Student: The target is the sulfur carrier protein ThiS: MNISVNGRPARVDPGTALDALVRTLTAAPSGVAAAVNETVVPRTRWAATTLAEGDRVEVLTAVQGG

The starting antibody Fv, numbered sequentially along each chain (H: heavy, L: light), is: VH: QVQLVQSGAEVKKPGSSVKVSCKASGGSLDIYLVSWVRQAPGQGLEWMGWIRPFLGKTNYAQKFQGRVIITADESSNTAYMELNSLKSEDTAVYYCAKGPVNPGYDDGGDNSYGREIWGQGTMVTVSS VL: DIVLTQTPLSLPVSLGDQASISCRSSQSLLDSNGNTFLHWYLQKPGQSPKLLIYKVSNRASGVPDRFSGSGSGTDFTLKISRVEAEDLGVYFCSQVTQHYPWTFGAGTKLELK

The two are predicted to dock like this:
């Protein structure tokens, strides 16, 4: 299943939830925001948010400049 | 179904190197942790190291530091383990395993542990 | 290194028996976040290891409910409520903690008597 993460192509297993992807990128316990297709997903819903083919995921930490 | 298919058995001389491949099908290695574990004949399991392919991070057991190189190629969906300066005691079956996305830490909902899968193993025999 | 000691090393059973396997750690596996990364694997003859139980008591995908895990700290137990022929093989415990290297027990062979 093909998605993008912060503009970078990535392949994930079918049925992968957003929380697995976020945990790959950061171990930070807080200060992490995630969005799928420009829609912010609250932390409490990451494990229930199943990714689909072509999803665009953005993961940001509170210390990222910008 | 996700499967890990490893390269075939190898017979090596002491002092040489081996590079074992581990290709994922039906799934991806990219965001997952890939571990390498070996099992000497009639013995238990010994962890060698892991790679987190998307991040390009590795961690090697101290015993193998300096002899092992674990890599991944995202385009071919394949991980590799290279073991250098082979000795007779390196004779073993070598396994790759696809496991958790973030090992050994805050896991309040990480389902990747419950979906760990192993390759079929690669026998490496080191003899003079 | 964390040493995991399994007992017994060999466990002869009849089909339908209850089986119990112990794994004792040389130090507590309870981490600073309250997690205990102690896992159980089954290796059937001629096969690679397969995950059965993760984090002490959670069954992996597709693992029957006759398998259960328990324990805390340094003492852990895997139980099989009624052994079936497909359960025969070698069982390993492992620890995946912040204390590298990750280690395995020596194994317990579940075999027909």
């Amino acid at each position: 299943m093909n998605i993008s993460v912060n503009g970078r192509p990535a392949r994930v297993d079918p049925g992968t939830a957003l929380d697995a992807l976020v945990r790959t990128l950061t171990a930070a316990p807080s200060g992490v925001a995630a969005a799928v297709n420009e829609t912010v997903v609250p932390r409490t819903r990451w494990a229930a948010t199943t990714l689909a083919e072509g999803d665009r995921v953005e993961v940001l930490t509170a210390v990222q400049g910008g | 179904q996700v499967q890990l298919v490893q390269s075939g058995a190898e017979v090596k001389k002491p002092g040489s190197s081996v590079k074992v491949s581990c290709k994922a099908s039906g799934g991806s290695l990219d965001i997952y942790l890939v571990s390498w574990v070996r099992q000497a004949p009639g013995q238990g399991l010994e962890w060698m190291g892991w790679i987190r392919p998307f991040l390009g991070k590795t961690n090697y057991a101290q015993k193998f530091q300096g002899r092992v190189i674990i890599t991944a190629d995202e385009s071919s969906n394949t991980a590799y383990m290279e073991l250098n300066s082979l000795k007779s005691e390196d004779t073993a079956v070598y396994y790759c395993a696809k496991g958790p996305v973030n090992p050994g830490y805050d896991d309040g909902g990480d389902n990747s542990y419950g979906r760990e899968i192993w390759g079929q193993g690669t026998m490496v025999t080191v003899s003079s | 290194d964390i040493v995991l000691t399994q007992t017994p090393l060999s466990l002869p059973v009849s089909l339908g028996d209850q089986a119990s396997i112990s794994c004792r750690s040389s130090q507590s596996l309870l981490d600073s976040n309250g997690n205990t990364f102690l896992h159980w694997y089954l290796q059937k003859p001629g096969q690679s290891p397969k995950l059965l139980i993760y984090k002490v008591s959670n069954r992996a995908s597709g693992v029957p409910d006759r398998f259960s895990g328990s324990g805390s700290g340094t003492d852990f137990t895997l139980k099989i409520s009624r052994v079936e022929a497909e359960d025969l093989g070698v069982y390993f415990c492992s620890q995946v903690t912040q204390h590298y290297p990750w280690t395995f027990g020596a194994g317990t062979k579940l075999e027909l008597k």

Tutor: Nothing here is measured; every structure and effect on binding is a model's prediction.

Student: Is H:tyrosine 105 to leucine, in CDR-H3, predicted to bind better, worse or the same as the starting design?

Tutor: About the same. The tyrosine has no stable contact, while leucine rests against target Arg23 and Ala27, apparently to little benefit. The starting design remains the current lead.

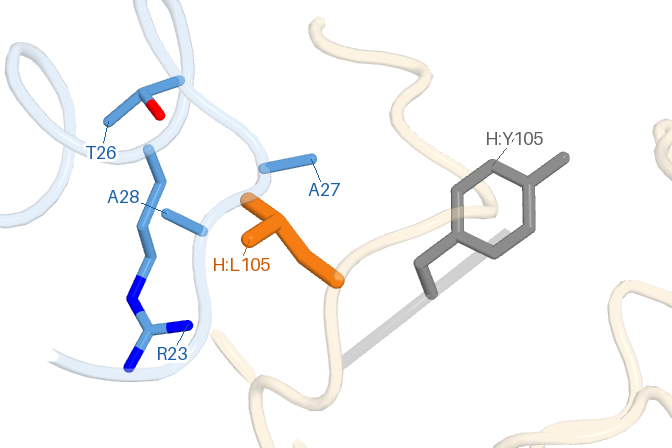
H:Tyr105 to leucine, with the old side chain gray, the new one orange, and target Arg23, Thr26, Ala27 and Ala28 blue. These views use one predicted model apiece and draw its polar contacts as dashes; some don't hold up in repeat predictions, and the text doesn't count them.

Student: Does H:serine 28 to tyrosine, in CDR-H1, give better predicted affinity?

Tutor: Yes, far better, and it becomes the current lead. Serine's hydrogen bond to the target's Arg11 backbone disappears, while packing against Arg11 and Val12 and a backbone bond to Asp13 persist. The broad ring probably covers that stretch more fully.

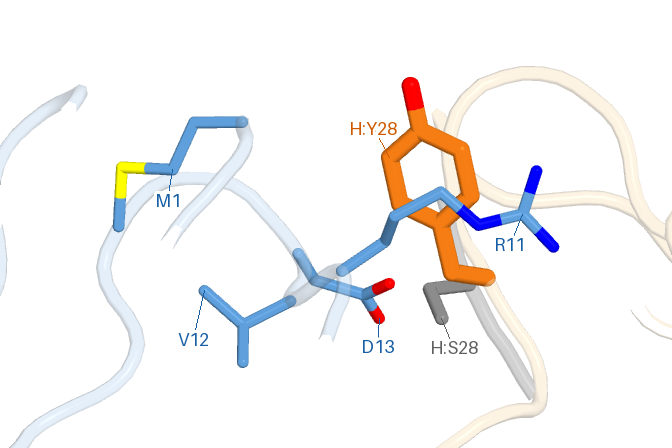
H:Ser28 to tyrosine, beside target Met1, Arg11, Val12 and Asp13.

Student: Is modelled binding enhanced by combining H:glycine 26 to histidine, H:phenylalanine 54 to tyrosine and H:tyrosine 105 to phenylalanine?

Tutor: No, essentially unaltered. H:His26, like glycine, only grazes target Pro14. H:Tyr54, in CDR-H2, adds a hydrogen bond to the target's Arg8 backbone but leaves Val5 and Thr24. H:Phe105 adds contact with target Ala28 and a backbone bond to Arg23, while H:Asp30 loses its bond to the target's Arg11 backbone. Gains and losses may cancel.

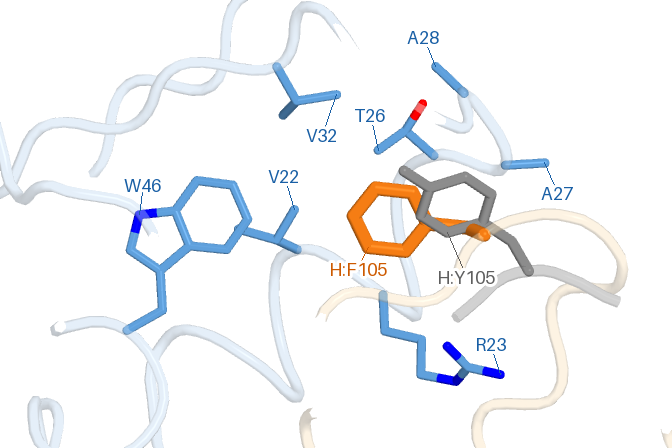
H:Tyr105 to phenylalanine, near target Arg23, Ala27 and Ala28.

Student: How does the prediction compare for H:arginine 52 to leucine, H:asparagine 102 to arginine and H:tyrosine 105 to leucine together?

Tutor: Better, and all three carry forward. H:Leu52 packs against target Thr24, and H:Arg102, leaving target Arg23, takes over the bond H:Arg52 made to the Thr24 backbone. H:Leu105 trades target Arg23, Ala27 and Pro29 for Val22, Arg43 and Trp46, a largely nonpolar patch suited to leucine. No single substitution can take the credit.

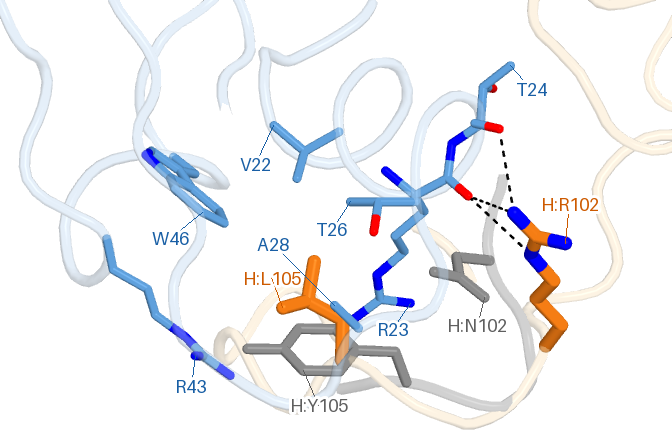
H:Tyr105 to leucine and H:Asn102 to arginine, near target Val22, Thr24, Arg43 and Trp46.

Student: Does H:isoleucine 31 to proline raise the computed affinity?

Tutor: No, it is far poorer. Proline keeps isoleucine's contacts with target Val12, Leu21 and Thr24 and adds Thr16, but neighbouring H:Asp30 loses its entire hold on target Arg11, salt bridge included. Proline's constrained backbone may reshape the loop.

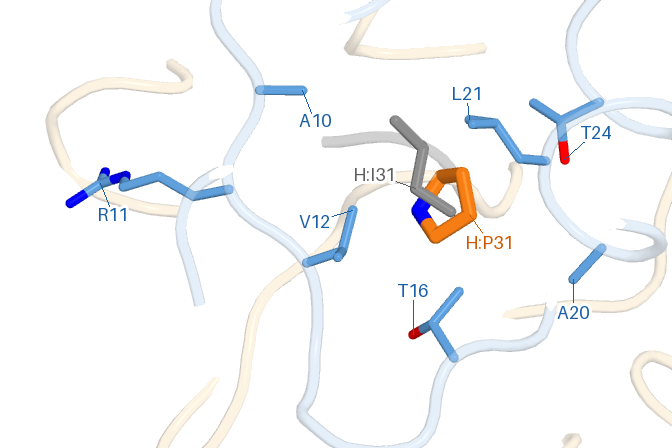
H:Ile31 to proline, among target Arg11, Val12, Thr16, Leu21 and Thr24.

Student: Is predicted binding enhanced by H:tyrosine 32 to histidine, H:arginine 102 to asparagine and H:serine 112 to aspartate?

Tutor: No, greatly diminished. H:Tyr32 packs against target Val12 and Asp13 and hydrogen-bonds to Thr16 and the Asp13 backbone; histidine merely brushes Asp13. H:Asn102 bonds to the target's Arg23 backbone instead of Thr24. H:Asp112 gains target Ala20 but puts negative charge where serine skirted target Asp19. Any of these could contribute.

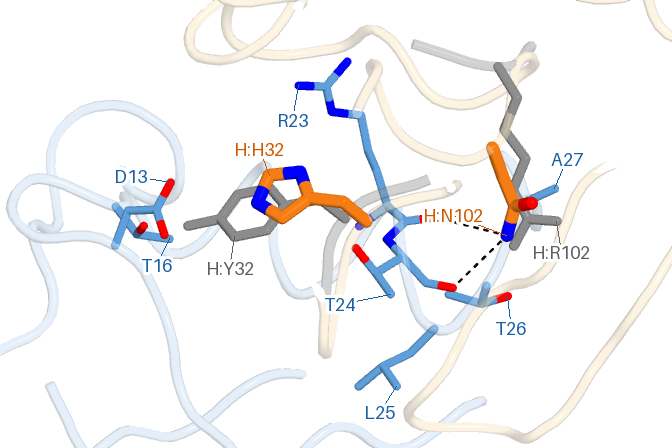
H:Arg102 to asparagine and H:Tyr32 to histidine, near target Asp13, Thr16, Arg23 and Thr24.

Student: Better, worse or the same in the model: H:aspartate 30 to lysine, H:tyrosine 32 to asparagine and H:arginine 102 to threonine?

Tutor: Far worse, and the model cannot place this candidate reliably, so its contacts are unknown. All three original residues hydrogen-bond to the target. Replacing H:Asp30's salt bridge with a positive charge facing target Arg11 is one plausible cause.

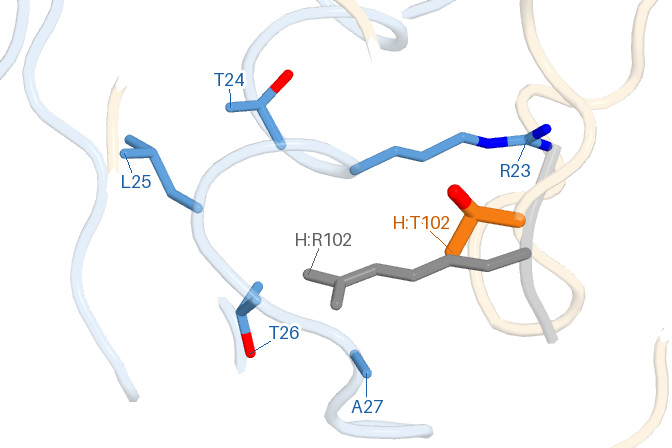
H:Arg102 to threonine, laid onto the earlier pose beside target Arg23, Thr24 and Ala27.

Student: Does H:glycine 109 to glutamate, in CDR-H3, improve the expected affinity?

Tutor: No, it is about equal. Glycine lies at the fringe of target Asp19, Arg23 and Ala47. Glutamate packs against Ala47 and bonds to Arg23 through its own backbone, but its charge finds no salt bridge.

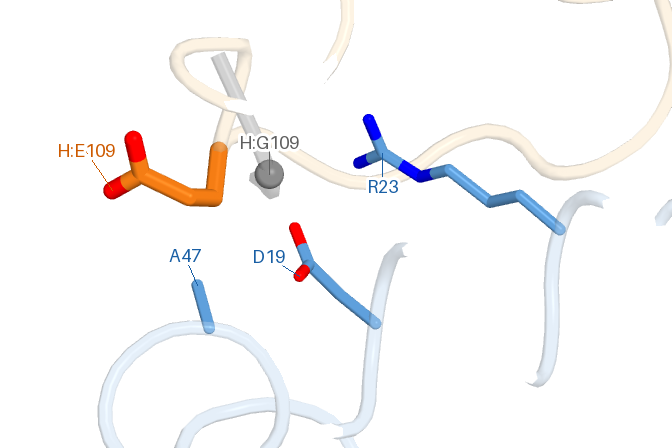
H:Gly109 to glutamate, near target Asp19, Arg23 and Ala47.

Student: Does H:glycine 27 to phenylalanine enhance modelled binding?

Tutor: No, it diminishes it. Either residue hardly reaches target Asp13, but H:Tyr32 loses its bonds to target Asp13 and Thr16, and new CDR-H3 contacts with target Asp19 and Arg43 do not compensate. CDR-H1 may need glycine's flexibility here.

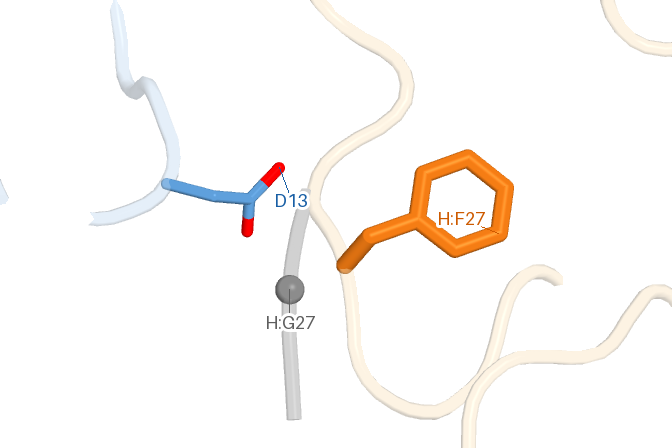
H:Gly27 to phenylalanine, beside target Asp13.

Student: Where does the prediction put H:arginine 115 to phenylalanine, late in CDR-H3?

Tutor: Worse than the current lead. Arginine skims target Pro14, Gly15 and Thr16, while phenylalanine makes no lasting contact. H:Leu105 loses target Val22, but other loop residues gain Asp19 and Ala20, so the contacts offer no clear explanation.

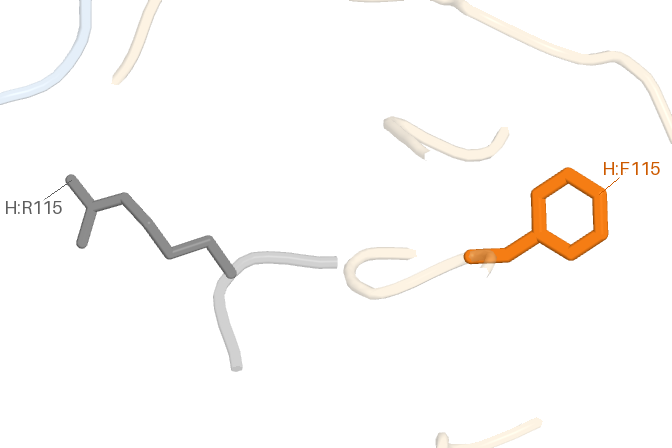
H:Arg115 to phenylalanine, with no target residue close enough to draw.

Student: Does H:tyrosine 32 to valine give better predicted affinity?

Tutor: Yes, and it becomes the current lead. Valine gives up tyrosine's contacts with target Val12, Asp13 and Thr16 and only brushes Thr24. However, H:Ile31 gains packing against target Val5, Ala10 and Thr24. The compact, branched neighbour seems to let isoleucine settle into that nonpolar patch.

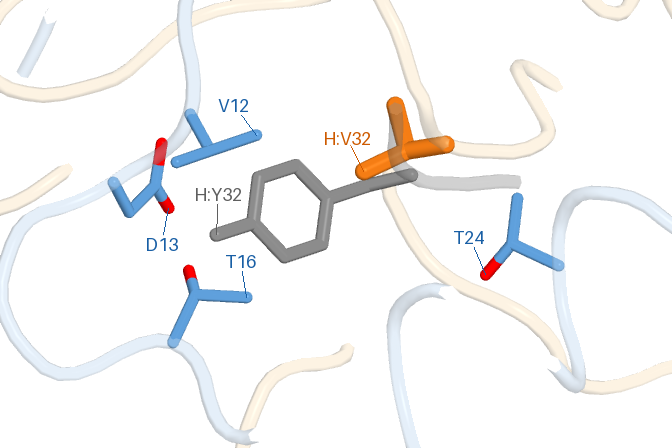
H:Tyr32 to valine, near target Val12, Asp13, Thr16 and Thr24.

Student: Is computed binding enhanced by H:tyrosine 28 to phenylalanine?

Tutor: No, essentially unaltered. Both rings pack against target Arg11 and Val12, and the backbone bond to Asp13 stays, suggesting that the ring matters and the hydroxyl is dispensable. The current lead keeps tyrosine.

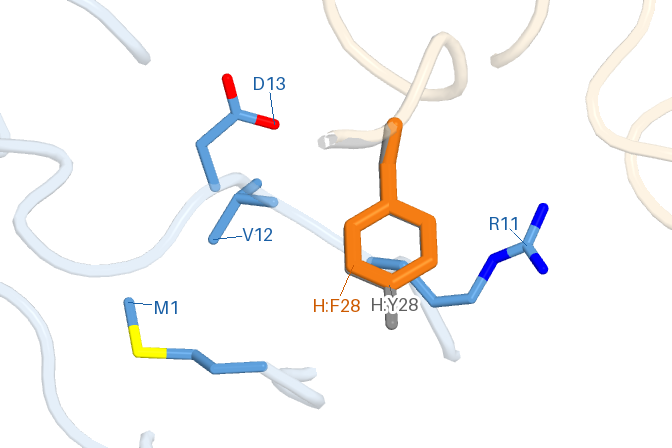
H:Tyr28 to phenylalanine, beside target Met1, Arg11, Val12 and Asp13.

Student: Is H:valine 32 to leucine predicted to be better, worse or the same?

Tutor: Worse. Leucine grazes target Ala20 as well as Thr24, but H:Ile31 loses target Val5 and Leu25, with CDR-H2 picking up Leu25 instead. H:Arg102 also leaves target Ala27. This supports the idea that H:32 acts through its neighbour, with shape mattering beyond hydrophobicity.

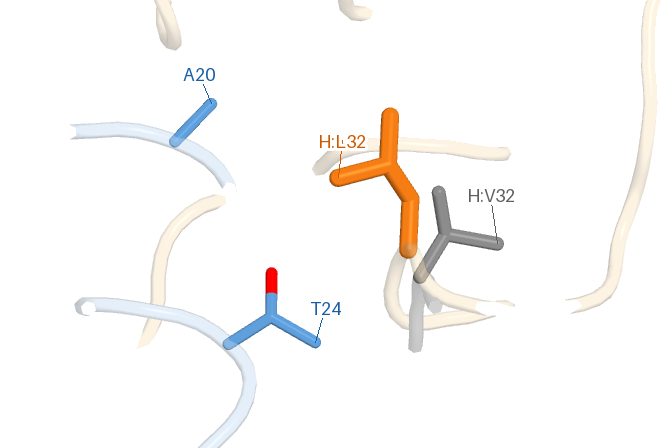
H:Val32 to leucine, near target Ala20 and Thr24.

Student: Does H:leucine 105 to glutamine improve the modelled affinity?

Tutor: No, it is about equal. Both keep a backbone bond to target Ala28 and pack against Val32 and Arg43. Glutamine loses target Trp46, but touches Pro29 and Ser30 and bonds to the Gly31 and Val32 backbones. Polar contacts apparently make up for nonpolar ones.

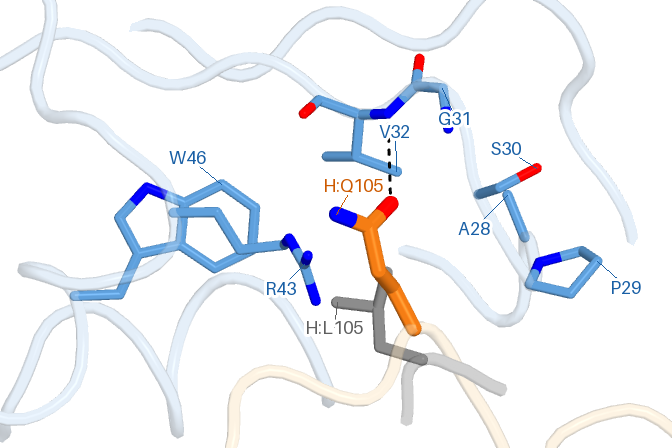
H:Leu105 to glutamine, among target Ala28, Pro29, Ser30, Gly31, Val32, Arg43 and Trp46.

Student: Is predicted binding enhanced by H:arginine 102 to asparagine, H:leucine 105 to tyrosine and H:asparagine 111 to aspartate?

Tutor: No, diminished. H:Asn102 preserves arginine's contacts with target Thr24 and Ala27. H:Tyr105 keeps target Arg43 and gains Arg23, but loses Ala28, Val32 and Trp46. H:Asn111 packs against target Ala17 and bonds to Asp19 and the Ala47 backbone; aspartate loses all this, perhaps repelled by Asp19. The individual effects cannot be separated.

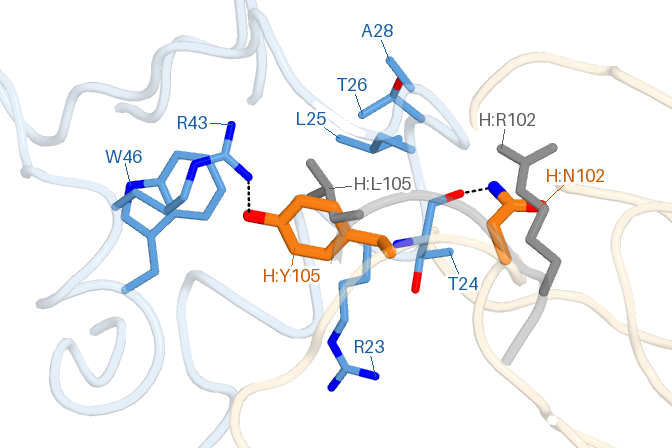
H:Leu105 to tyrosine and H:Arg102 to asparagine, near target Arg23, Thr24, Arg43 and Trp46.

Student: How does the model rate H:phenylalanine 54 to tyrosine, H:lysine 98 to serine and H:arginine 102 to histidine against the current lead?

Tutor: Far worse. H:Tyr54 keeps its packing and adds bonds to the target's Val5 and Arg8 backbones, while H:His102 keeps target Thr24 and Ala27 and adds Arg23. H:Ser98 loses lysine's salt bridge to target Asp13, and H:Ile31 slips off target Val5. The salt bridge is a likely culprit, though no candidate isolates it.

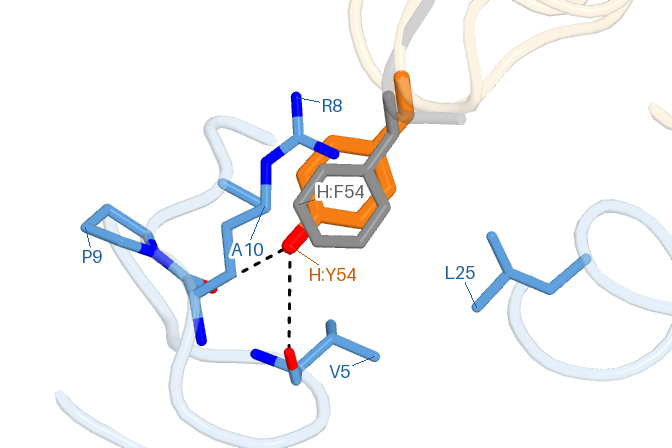
H:Phe54 to tyrosine, beside target Val5, Arg8, Ala10 and Leu25.

Student: Which design is best overall?

Tutor: The one carrying H:Tyr28, H:Val32, H:Leu52, H:Arg102 and H:Leu105, predicted to bind far better than the start, with a confidently modelled interface: VH: QVQLVQSGAEVKKPGSSVKVSCKASGGYLDIVLVSWVRQAPGQGLEWMGWILPFLGKTNYAQKFQGRVIITADESSNTAYMELNSLKSEDTAVYYCAKGPVRPGLDDGGDNSYGREIWGQGTMVTVSS VL: DIVLTQTPLSLPVSLGDQASISCRSSQSLLDSNGNTFLHWYLQKPGQSPKLLIYKVSNRASGVPDRFSGSGSGTDFTLKISRVEAEDLGVYFCSQVTQHYPWTFGAGTKLELK

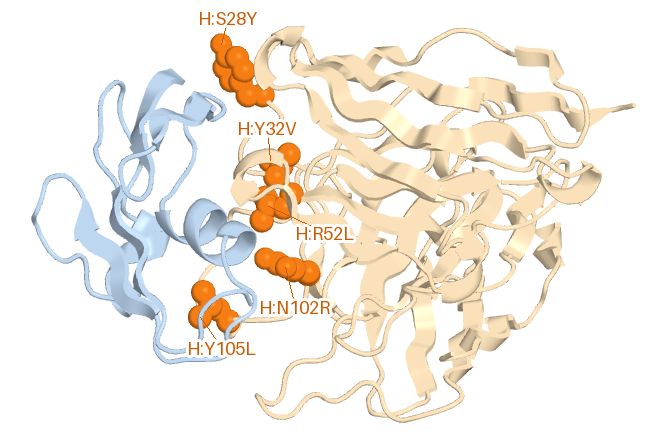
The whole final complex, with the target pale blue, the binder pale orange and the changed side chains as orange spheres.

Student: What does this target want from a binder?

Tutor: The predictions favor an interface carried by the heavy chain; L:Lys55 merely sits near the like-charged target Arg23. They favor an aromatic ring at H:28 against target Arg11 and Val12, and H:Ile31 in the patch formed by target Val5, Ala10, Val12, Leu21, Thr24 and Leu25, with compact H:Val32 beside it and H:Phe54 against target Val5, Arg8 and Ala10.

Around that core, the best design pairs H:Asp30 with target Arg11 and H:Lys98 with target Asp13, and places hydrogen-bond donors at H:102 for the target's Thr24 backbone and H:111 for target Asp19. Leucine or glutamine suits H:105.

The predictions disfavor proline at H:31, leucine at H:32, phenylalanine at H:27 or H:115 and, less certainly, broken salt bridges or acids near target Asp19 at H:111 and H:112. Extra contacts alone often bring no predicted gain, so check what each substitution does to its neighbours.